# Designing a minibinder for a Streptomyces acyl carrier protein

This site on a Streptomyces acyl carrier protein poses a mixed chemical problem: exposed hydrophobic side chains lie among charged ones, most of them acidic. A binder has to cover the greasy surface while accommodating the charges around it. Every structure here, and every gain, loss or neutral effect, is a computational estimate rather than a measurement.

Target sequence: MTQSLFDQVADELVKAFQVDREDITPDSTLEELGLDSLALMELTVRFEDQTGLELPDTEDARLGTRSTLADITAVLGTVLPSGASGSPIFPHQTQPEGTS

Starting minibinder sequence: SDILKAVDEFNIQFARRAPELSDEDKEKIIQYFVRQLKRRKGGSLSEEDKDIIRDFTKDLAKFFSDGNAEKILEAIEKLL

A model of the two together, with the target as the first chain:
Amino acid sequence: MTQSLFDQVADELVKAFQVDREDITPDSTLEELGLDSLALMELTVRFEDQTGLELPDTEDARLGTRSTLADITAVLGTVLPSGASGSPIFPHQTQPEGTS
Amino acid sequence: SDILKAVDEFNIQFARRAPELSDEDKEKIIQYFVRQLKRRKGGSLSEEDKDIIRDFTKDLAKFFSDGNAEKILEAIEKLL
């Protein structure tokens, strides 16, 4: 099963910032999770580093600690090729492929 | 003033996270933050704003080894 971008972002928050996974929903904000603007920057930098892609200025300007995780994953998803949804963005995990 | 508020907030947050970050990650995060500041100002910074950012970067250089401290100062100057 291919892990969604949202789930990959959520797992990174758990791993890097020790957020409780059960607190993470699409409607959660970073602020509500106890995270600050630096945490958002760390997440974005890791995304760019792992993908080799840069967020466009217009999309990057939409992000803040009051953004929901749904908003953040939507912005990150705009720079990904349509076929990249099946590729891990953050450190690879063992997972079944949804189509294989 | 807008830049000053942003850098003051970043300094507080960065100091808390710095022990958990490599020098490479610190540099990338600071470079990213400066790019954001520049974007928010329309891609151009006043000389006063640039000086604020230079002083800010100098304050953060203490979290780096000496060689990497010079590297971050140089990298940020390229962004200004």
């Amino acid at each position: 099963m291919t892990q969604s971008l949202f789930d990959q972002v959520a797992d990174e928050l758990v791993k890097a910032f020790q957020v409780d996974r059960e607190d993470i929903t699409p409607d959660s904000t970073l602020e509500e999770l106890g995270l600050d603007s630096l945490a958002l920057m760390e997440l974005t930098v890791r995304f760019e580093d792992q993908t080799g892609l840069e967020l466009p200025d217009t999309e990057d300007a939409r992000l803040g600690t009051r953004s929901t995780l749904a908003d953040i994953t939507a912005v990150l998803g705009t720079v990904l090729p349509s076929g990249a949804s099946g590729s891990p963005i953050f450190p690879h995990q063992t997972q079944p492929e949804g189509t294989s | 003033s807008d830049i000053l508020k942003a850098v003051d907030e970043f300094n507080i947050q960065f100091a808390r996270r710095a022990p958990e970050l490599s020098d490479e990650d610190k540099e990338k995060i600071i470079q990213y933050f400066v790019r954001q500041l520049k974007r928010r100002k329309g891609g151009s910074l006043s000389e006063e704003d640039k000086d604020i950012i230079r002083d800010f970067t100098k304050d953060l250089a203490k979290f780096f080894s000496d060689g990497n401290a010079e590297k971050i100062l140089e990298a940020i100057e390229k962004l200004l």

The binder initially uses Phe10, Gln13 and Arg17 of its first helix to surround target Leu38. Its second helix runs across target Met41 and Val45 and reaches Asp57 and Asp60. Each candidate is compared with the working design, the best so far, which begins as this sequence.

## D2P

Consider D2P, which is predicted to leave binding unchanged. Neither aspartate nor proline makes steady target contact from this spot at the start of the binder's first helix. A salt bridge appears between binder Asp25 and target Arg46 without evident benefit, and the edit is not kept.

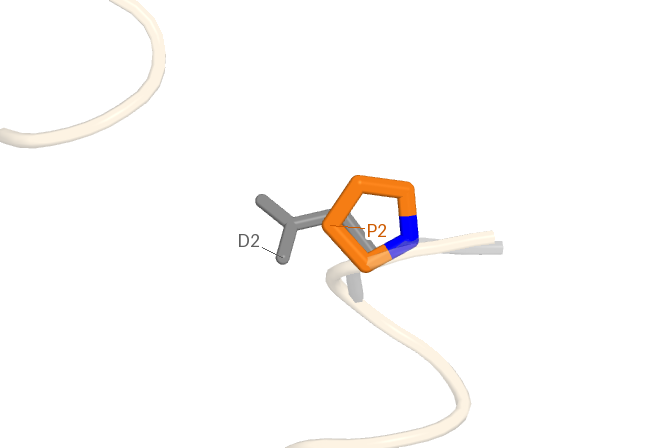
D2P, with the old binder laid onto the new pose, has the old side chain in gray and the new in orange; target residues, blue in close-ups, are too distant to appear. In every panel, a dashed line is a polar contact in that particular model; the text goes by what most predictions agree on, which may be fewer bonds.

## Q13L + Q36N

Predicted affinity following Q13L + Q36N turns out about the same. Binder Gln13 rests against target Asp36 and Leu38 and hydrogen-bonds to Ser37 and the Leu38 backbone; leucine keeps only the packing. On the second helix, binder Asn36 meets target Asp57, while binder Arg39 loses its salt bridges. Those polar contacts may be dispensable, or offset by new ones. Neither edit is kept.

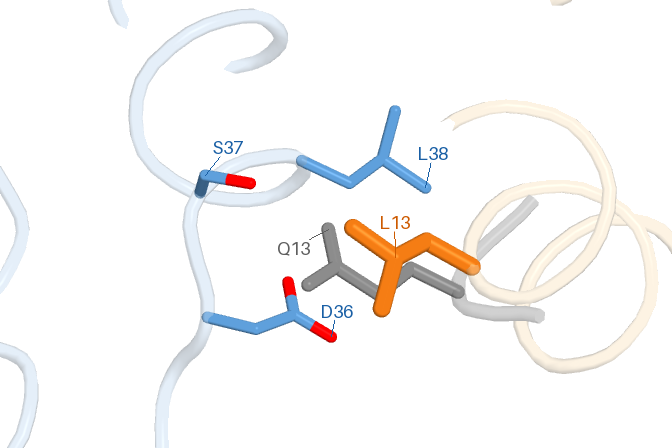
Q13L is shown with target Asp36, Ser37 and Leu38.

## F33V + R35M

With F33V + R35M, the modelled association seems to deteriorate sharply, and no reliable pose emerges. On the second helix, binder Phe33 covers target Met41, whereas binder Arg35 only grazes target Glu48. Shrinking the aromatic side chain is the likelier cause, though the pair cannot establish that.

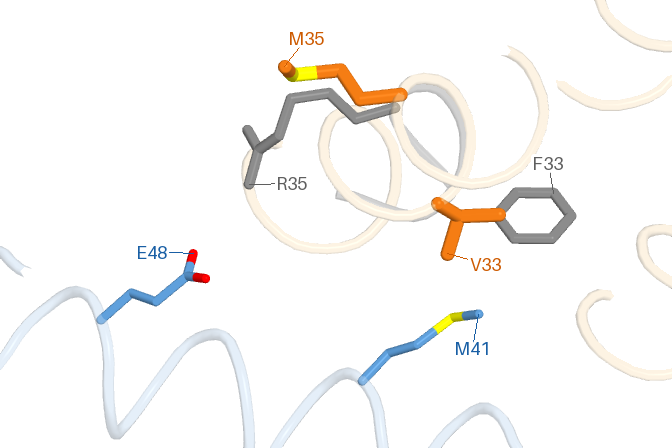
F33V + R35M is shown with target Met41 and Glu48.

## Q13S + I29N

Next comes Q13S + I29N, predicted to hurt binding badly. The placement of the binder becomes uncertain. Serine has less reach than binder Gln13, and asparagine puts a polar amide where Ile29, on the binder's second helix, lies against target Glu42 and Val45. Either could be responsible.

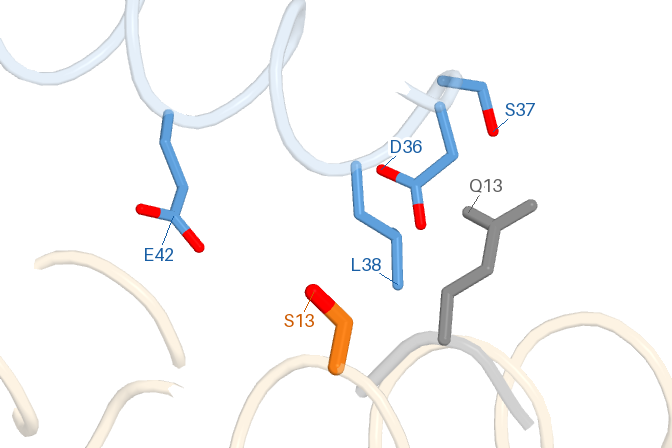
Q13S is shown with target Asp36, Ser37, Leu38 and Glu42.

## F10D

Computed affinity after F10D turns out far lower, with no dependable pose. Binder Phe10 lies over target Leu38 and Met41. Aspartate probably fails because it removes that hydrophobic cover and brings a negative charge to a nonpolar patch.

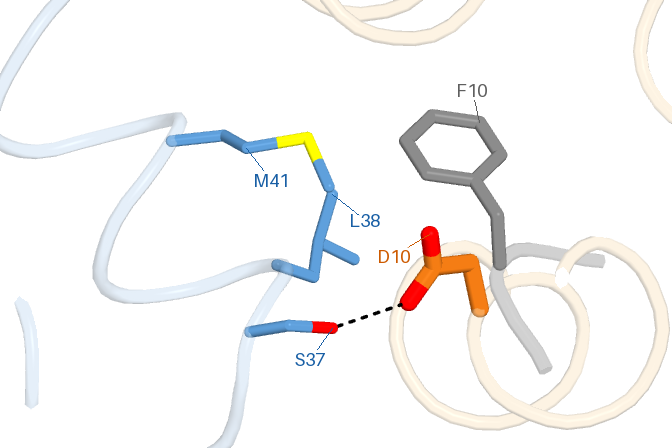
F10D is shown with target Ser37, Leu38 and Met41.

## Q13Y

With Q13Y, the predicted association seems to weaken greatly. Binder Tyr13 still touches target Leu38 but gives up glutamine's hydrogen bonds and its contact with Asp36. Binder Arg17 also comes away from Leu38. Since the leucine candidate holds without those hydrogen bonds, the ring's bulk is the more plausible problem.

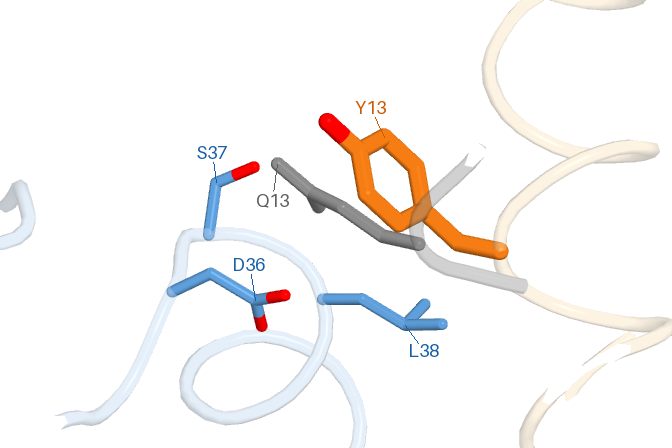
Q13Y is shown with target Asp36, Ser37 and Leu38.

## R17I

Take R17I, which is expected to harm binding severely and yields no convincing pose. Binder Arg17 lays its long side chain against target Phe17 and Leu38 and forms a salt bridge with Glu42. Isoleucine is hydrophobic but offers neither that reach nor that charge.

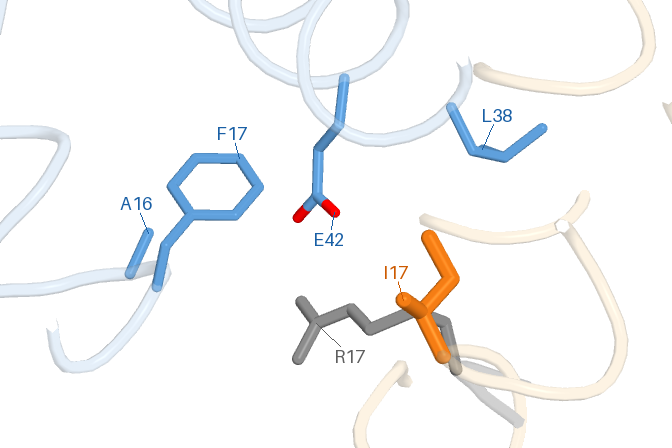
R17I is shown with target Ala16, Phe17, Leu38 and Glu42.

## Q13R + L21M

Modelled affinity following Q13R + L21M turns out lower. Binder Arg13 retains glutamine's contacts with target Asp36 and Ser37 but lets go of Leu38. In a binder loop, Met21 loses leucine's glancing contact with target Glu42. Poorer coverage of Leu38 may matter more, although the edits are not separated.

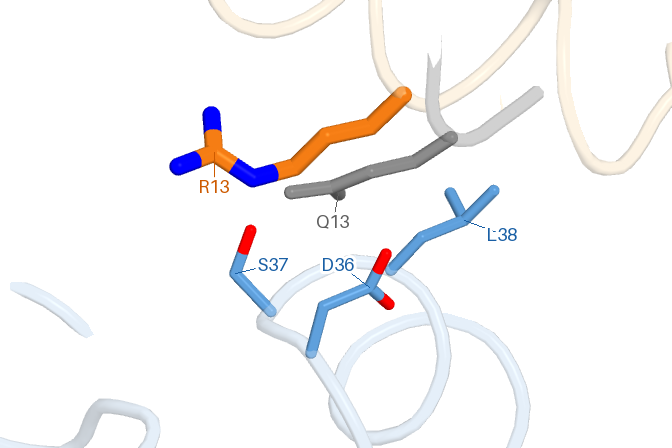
Q13R is shown with target Asp36, Ser37 and Leu38.

## K28M + I29A

With K28M + I29A, the computed association seems to deteriorate steeply, leaving no trustworthy pose. Binder Lys28 normally leans on target Val45 and pairs with Asp49. Methionine cannot make that salt bridge, while alanine next door strips away most of the side chain that Ile29 presents to the target. Both losses could contribute.

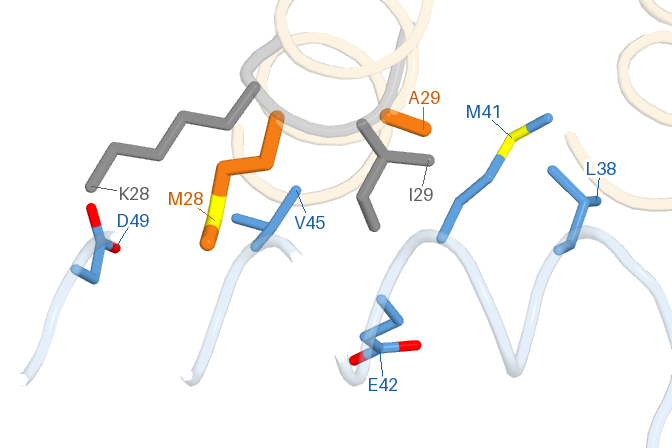
K28M + I29A is shown with target Leu38, Met41, Glu42, Val45 and Asp49.

## Y32W + Q36K

Now consider Y32W + Q36K, predicted to hurt binding. Like tyrosine, binder Trp32 covers target Met41, Thr44 and Val45, but its hydrogen bond goes to Glu48 instead of Asp60. Binder Lys36 contacts target Asp57 without a salt bridge, and binder Arg39 loses its pairing with Asp60. The larger side chains may disturb this acidic edge. The working design is still the starting sequence.

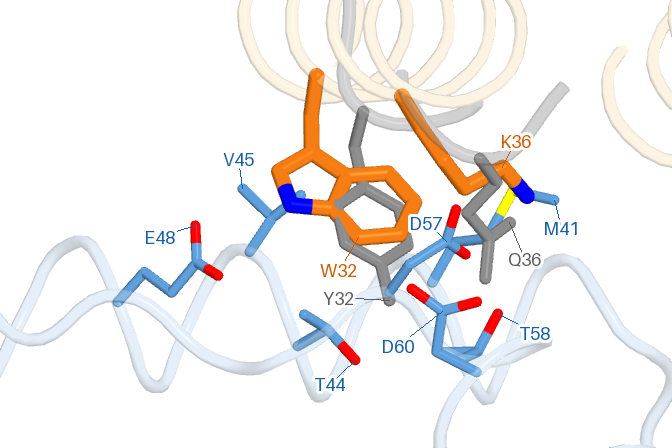
Y32W + Q36K is shown with target Met41, Thr44, Val45, Glu48, Asp57 and Asp60.

## R17N

Predicted affinity after R17N turns out lower. Binder Asn17 touches target Leu38 and hydrogen-bonds to Asp36, but arginine's contacts with target Phe17 and Glu42 disappear. The decline is milder than with isoleucine, perhaps because a polar side chain can find another partner.

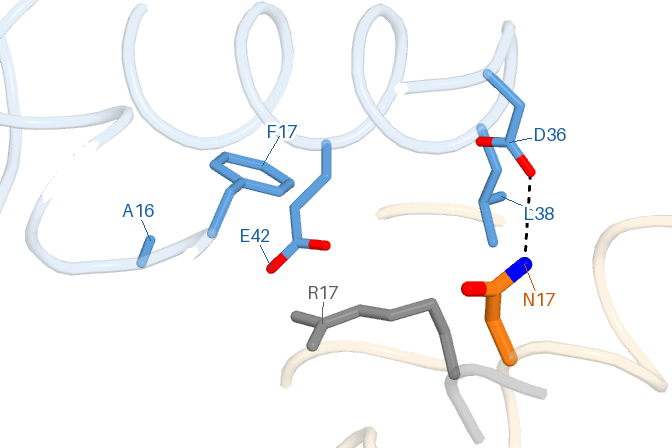
R17N is shown with target Ala16, Phe17, Asp36, Leu38 and Glu42.

## I29E

With I29E, the modelled association seems to suffer heavily, and the pose is unresolved. Glutamate replaces the binder's hydrophobic contact with target Val45 and would place a negative charge beside target Glu42. This isolated edit suggests that losing Ile29 could also account for the earlier paired declines.

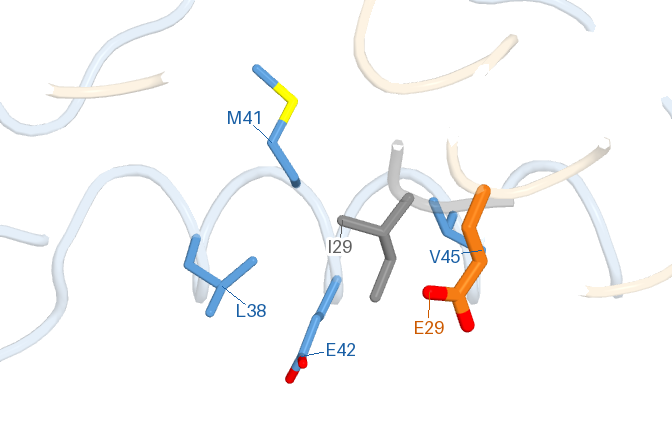
I29E is shown with target Leu38, Met41, Glu42 and Val45.

## R17F

Turn to R17F, which is predicted to damage binding greatly. No reliable pose is found, despite the neighbouring target Phe17 and Leu38. Together with isoleucine and asparagine, this suggests that binder position 17 needs arginine's combination of length and a positive charge for target Glu42.

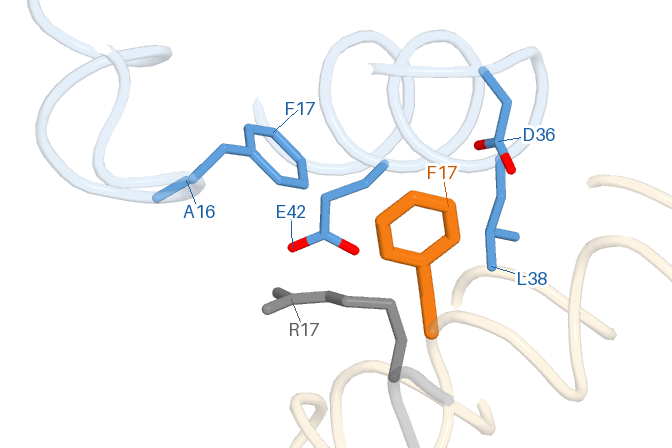
R17F is shown with target Ala16, Phe17, Asp36, Leu38 and Glu42.

## D25L

Computed affinity following D25L turns out higher. Asp25, on the binder's second helix, has no steady target contact, whereas leucine settles against target Arg46. Arginine's hydrocarbon stem may be a better partner here than its charge, since the Asp25 salt bridge seen in some earlier candidates accompanies no gain. The improvement comes even though binder Glu24 now approaches the like-charged target Asp49. D25L enters the working design.

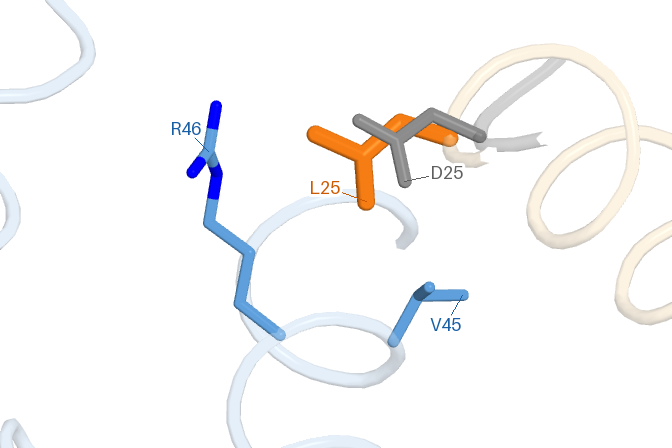
D25L is shown with target Val45 and Arg46.

## L45F

With L45F, the predicted association seems to hold. Neither side chain in this binder loop steadily touches the target. Binder Tyr32 and Gln36 switch their hydrogen bonds from target Thr58 to Asp60, suggesting that this edge allows alternative arrangements. The edit is left out.

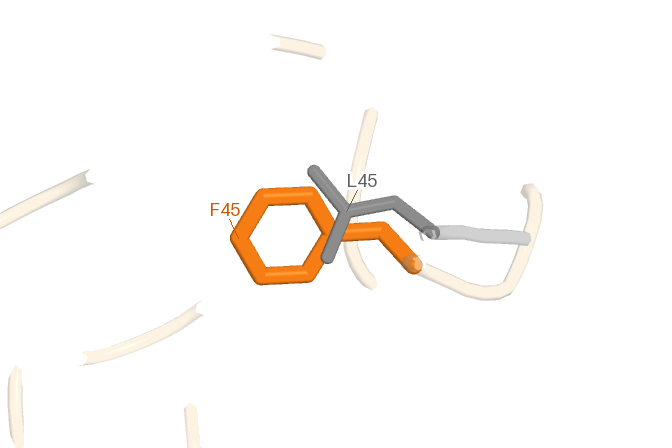
L45F is shown with no target residue close enough to draw.

## E48V

Next is E48V, expected to make little difference to binding. This position on the binder's third helix lacks steady target contact before and after. Binder Leu25 adds contact with target Val45, while polar links to target Thr58 and Glu59 lapse. The working design stays as it is.

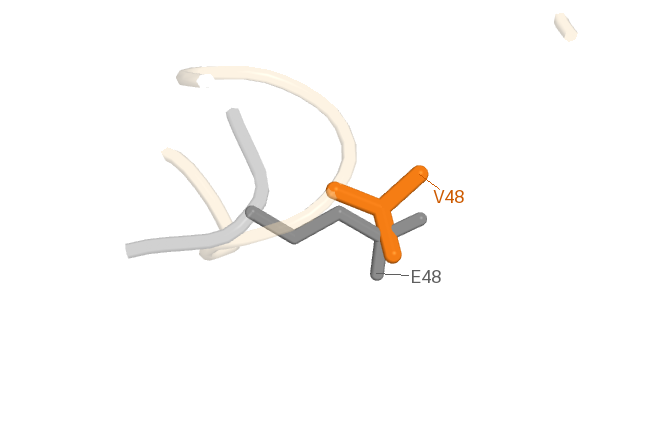
E48V is shown with no target residue close enough to draw.

## R40V

Modelled affinity after R40V turns out essentially unchanged. Arg40, on the binder's second helix, forms a salt bridge with target Glu59, and valine makes no lasting contact. That peripheral charge pair apparently contributes little. The edit is not adopted.

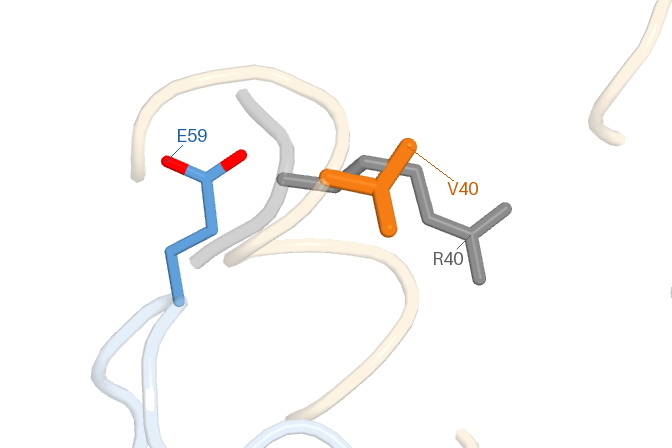
R40V is shown with target Glu59.

## E20Q + F63Y

With E20Q + F63Y, the computed association seems to improve. Neither binder position, on the first and third helices respectively, steadily contacts the target before or after, so direct contacts do not explain the gain. Binder Phe14 newly reaches target Leu38, and removing a negative charge may suit an acidic target, but neither edit can be credited alone. Both join the working design.

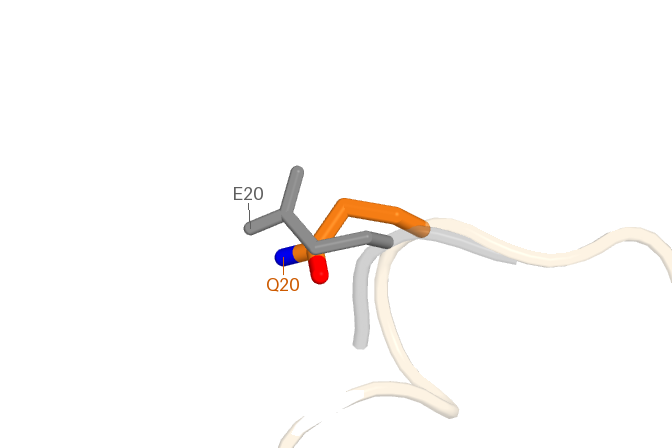
E20Q is shown with no target residue close enough to draw.

## K28L + I29P

Consider K28L + I29P, predicted to hurt binding severely, with no credible pose. Leucine cannot replace binder Lys28's salt bridge to target Asp49. Proline removes the isoleucine that now touches target Leu38, Glu42 and Val45, and probably distorts the binder's helix. Neither edit is kept.

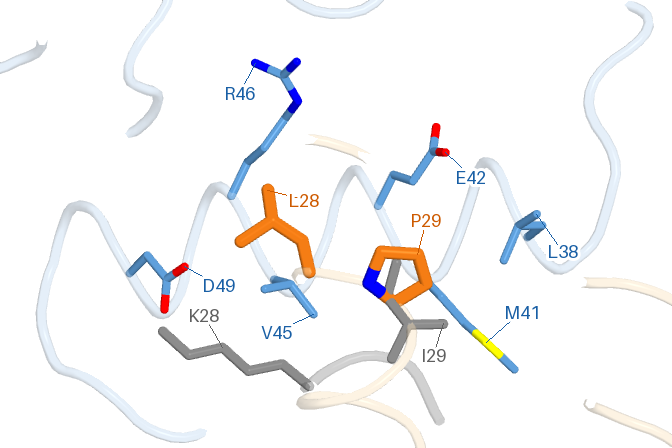
K28L + I29P is shown with target Leu38, Met41, Glu42, Val45, Arg46 and Asp49.

## The resulting design and what the target wants

The best design carries E20Q + D25L + F63Y. It is predicted to bind far better than the starting sequence, with a confidently modelled interface.

Final sequence: SDILKAVDEFNIQFARRAPQLSDELKEKIIQYFVRQLKRRKGGSLSEEDKDIIRDFTKDLAKYFSDGNAEKILEAIEKLL

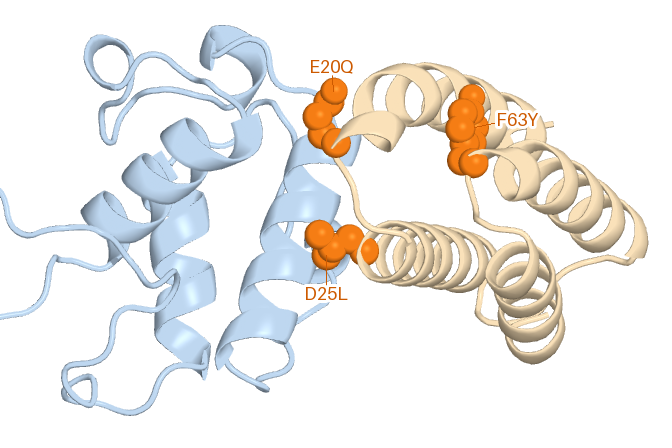
The final complex has the target in pale blue, the binder in pale orange and side chains that differ from the start as orange spheres.

The predictions favor hydrophobic coverage of target Leu38, Met41 and Val45, supplied by binder Phe10, Ile29, Tyr32 and Phe33, with Phe14 alongside and Leu25 extending it onto target Arg46. Evidence is most direct for positions 10, 25 and 29, since 32 and 33 change only in pairs.

They also favor arginine at binder position 17, reaching target Glu42, and a medium-sized side chain such as glutamine at 13. Binder Lys28 suits target Asp49, though its contribution is never isolated. Polar contacts around target Thr58 and Glu59 appear more negotiable.

The predictions argue against acidic residues at binder positions 10 and 29, a bulky ring at 13, and giving up arginine at 17, especially for a purely hydrophobic side chain.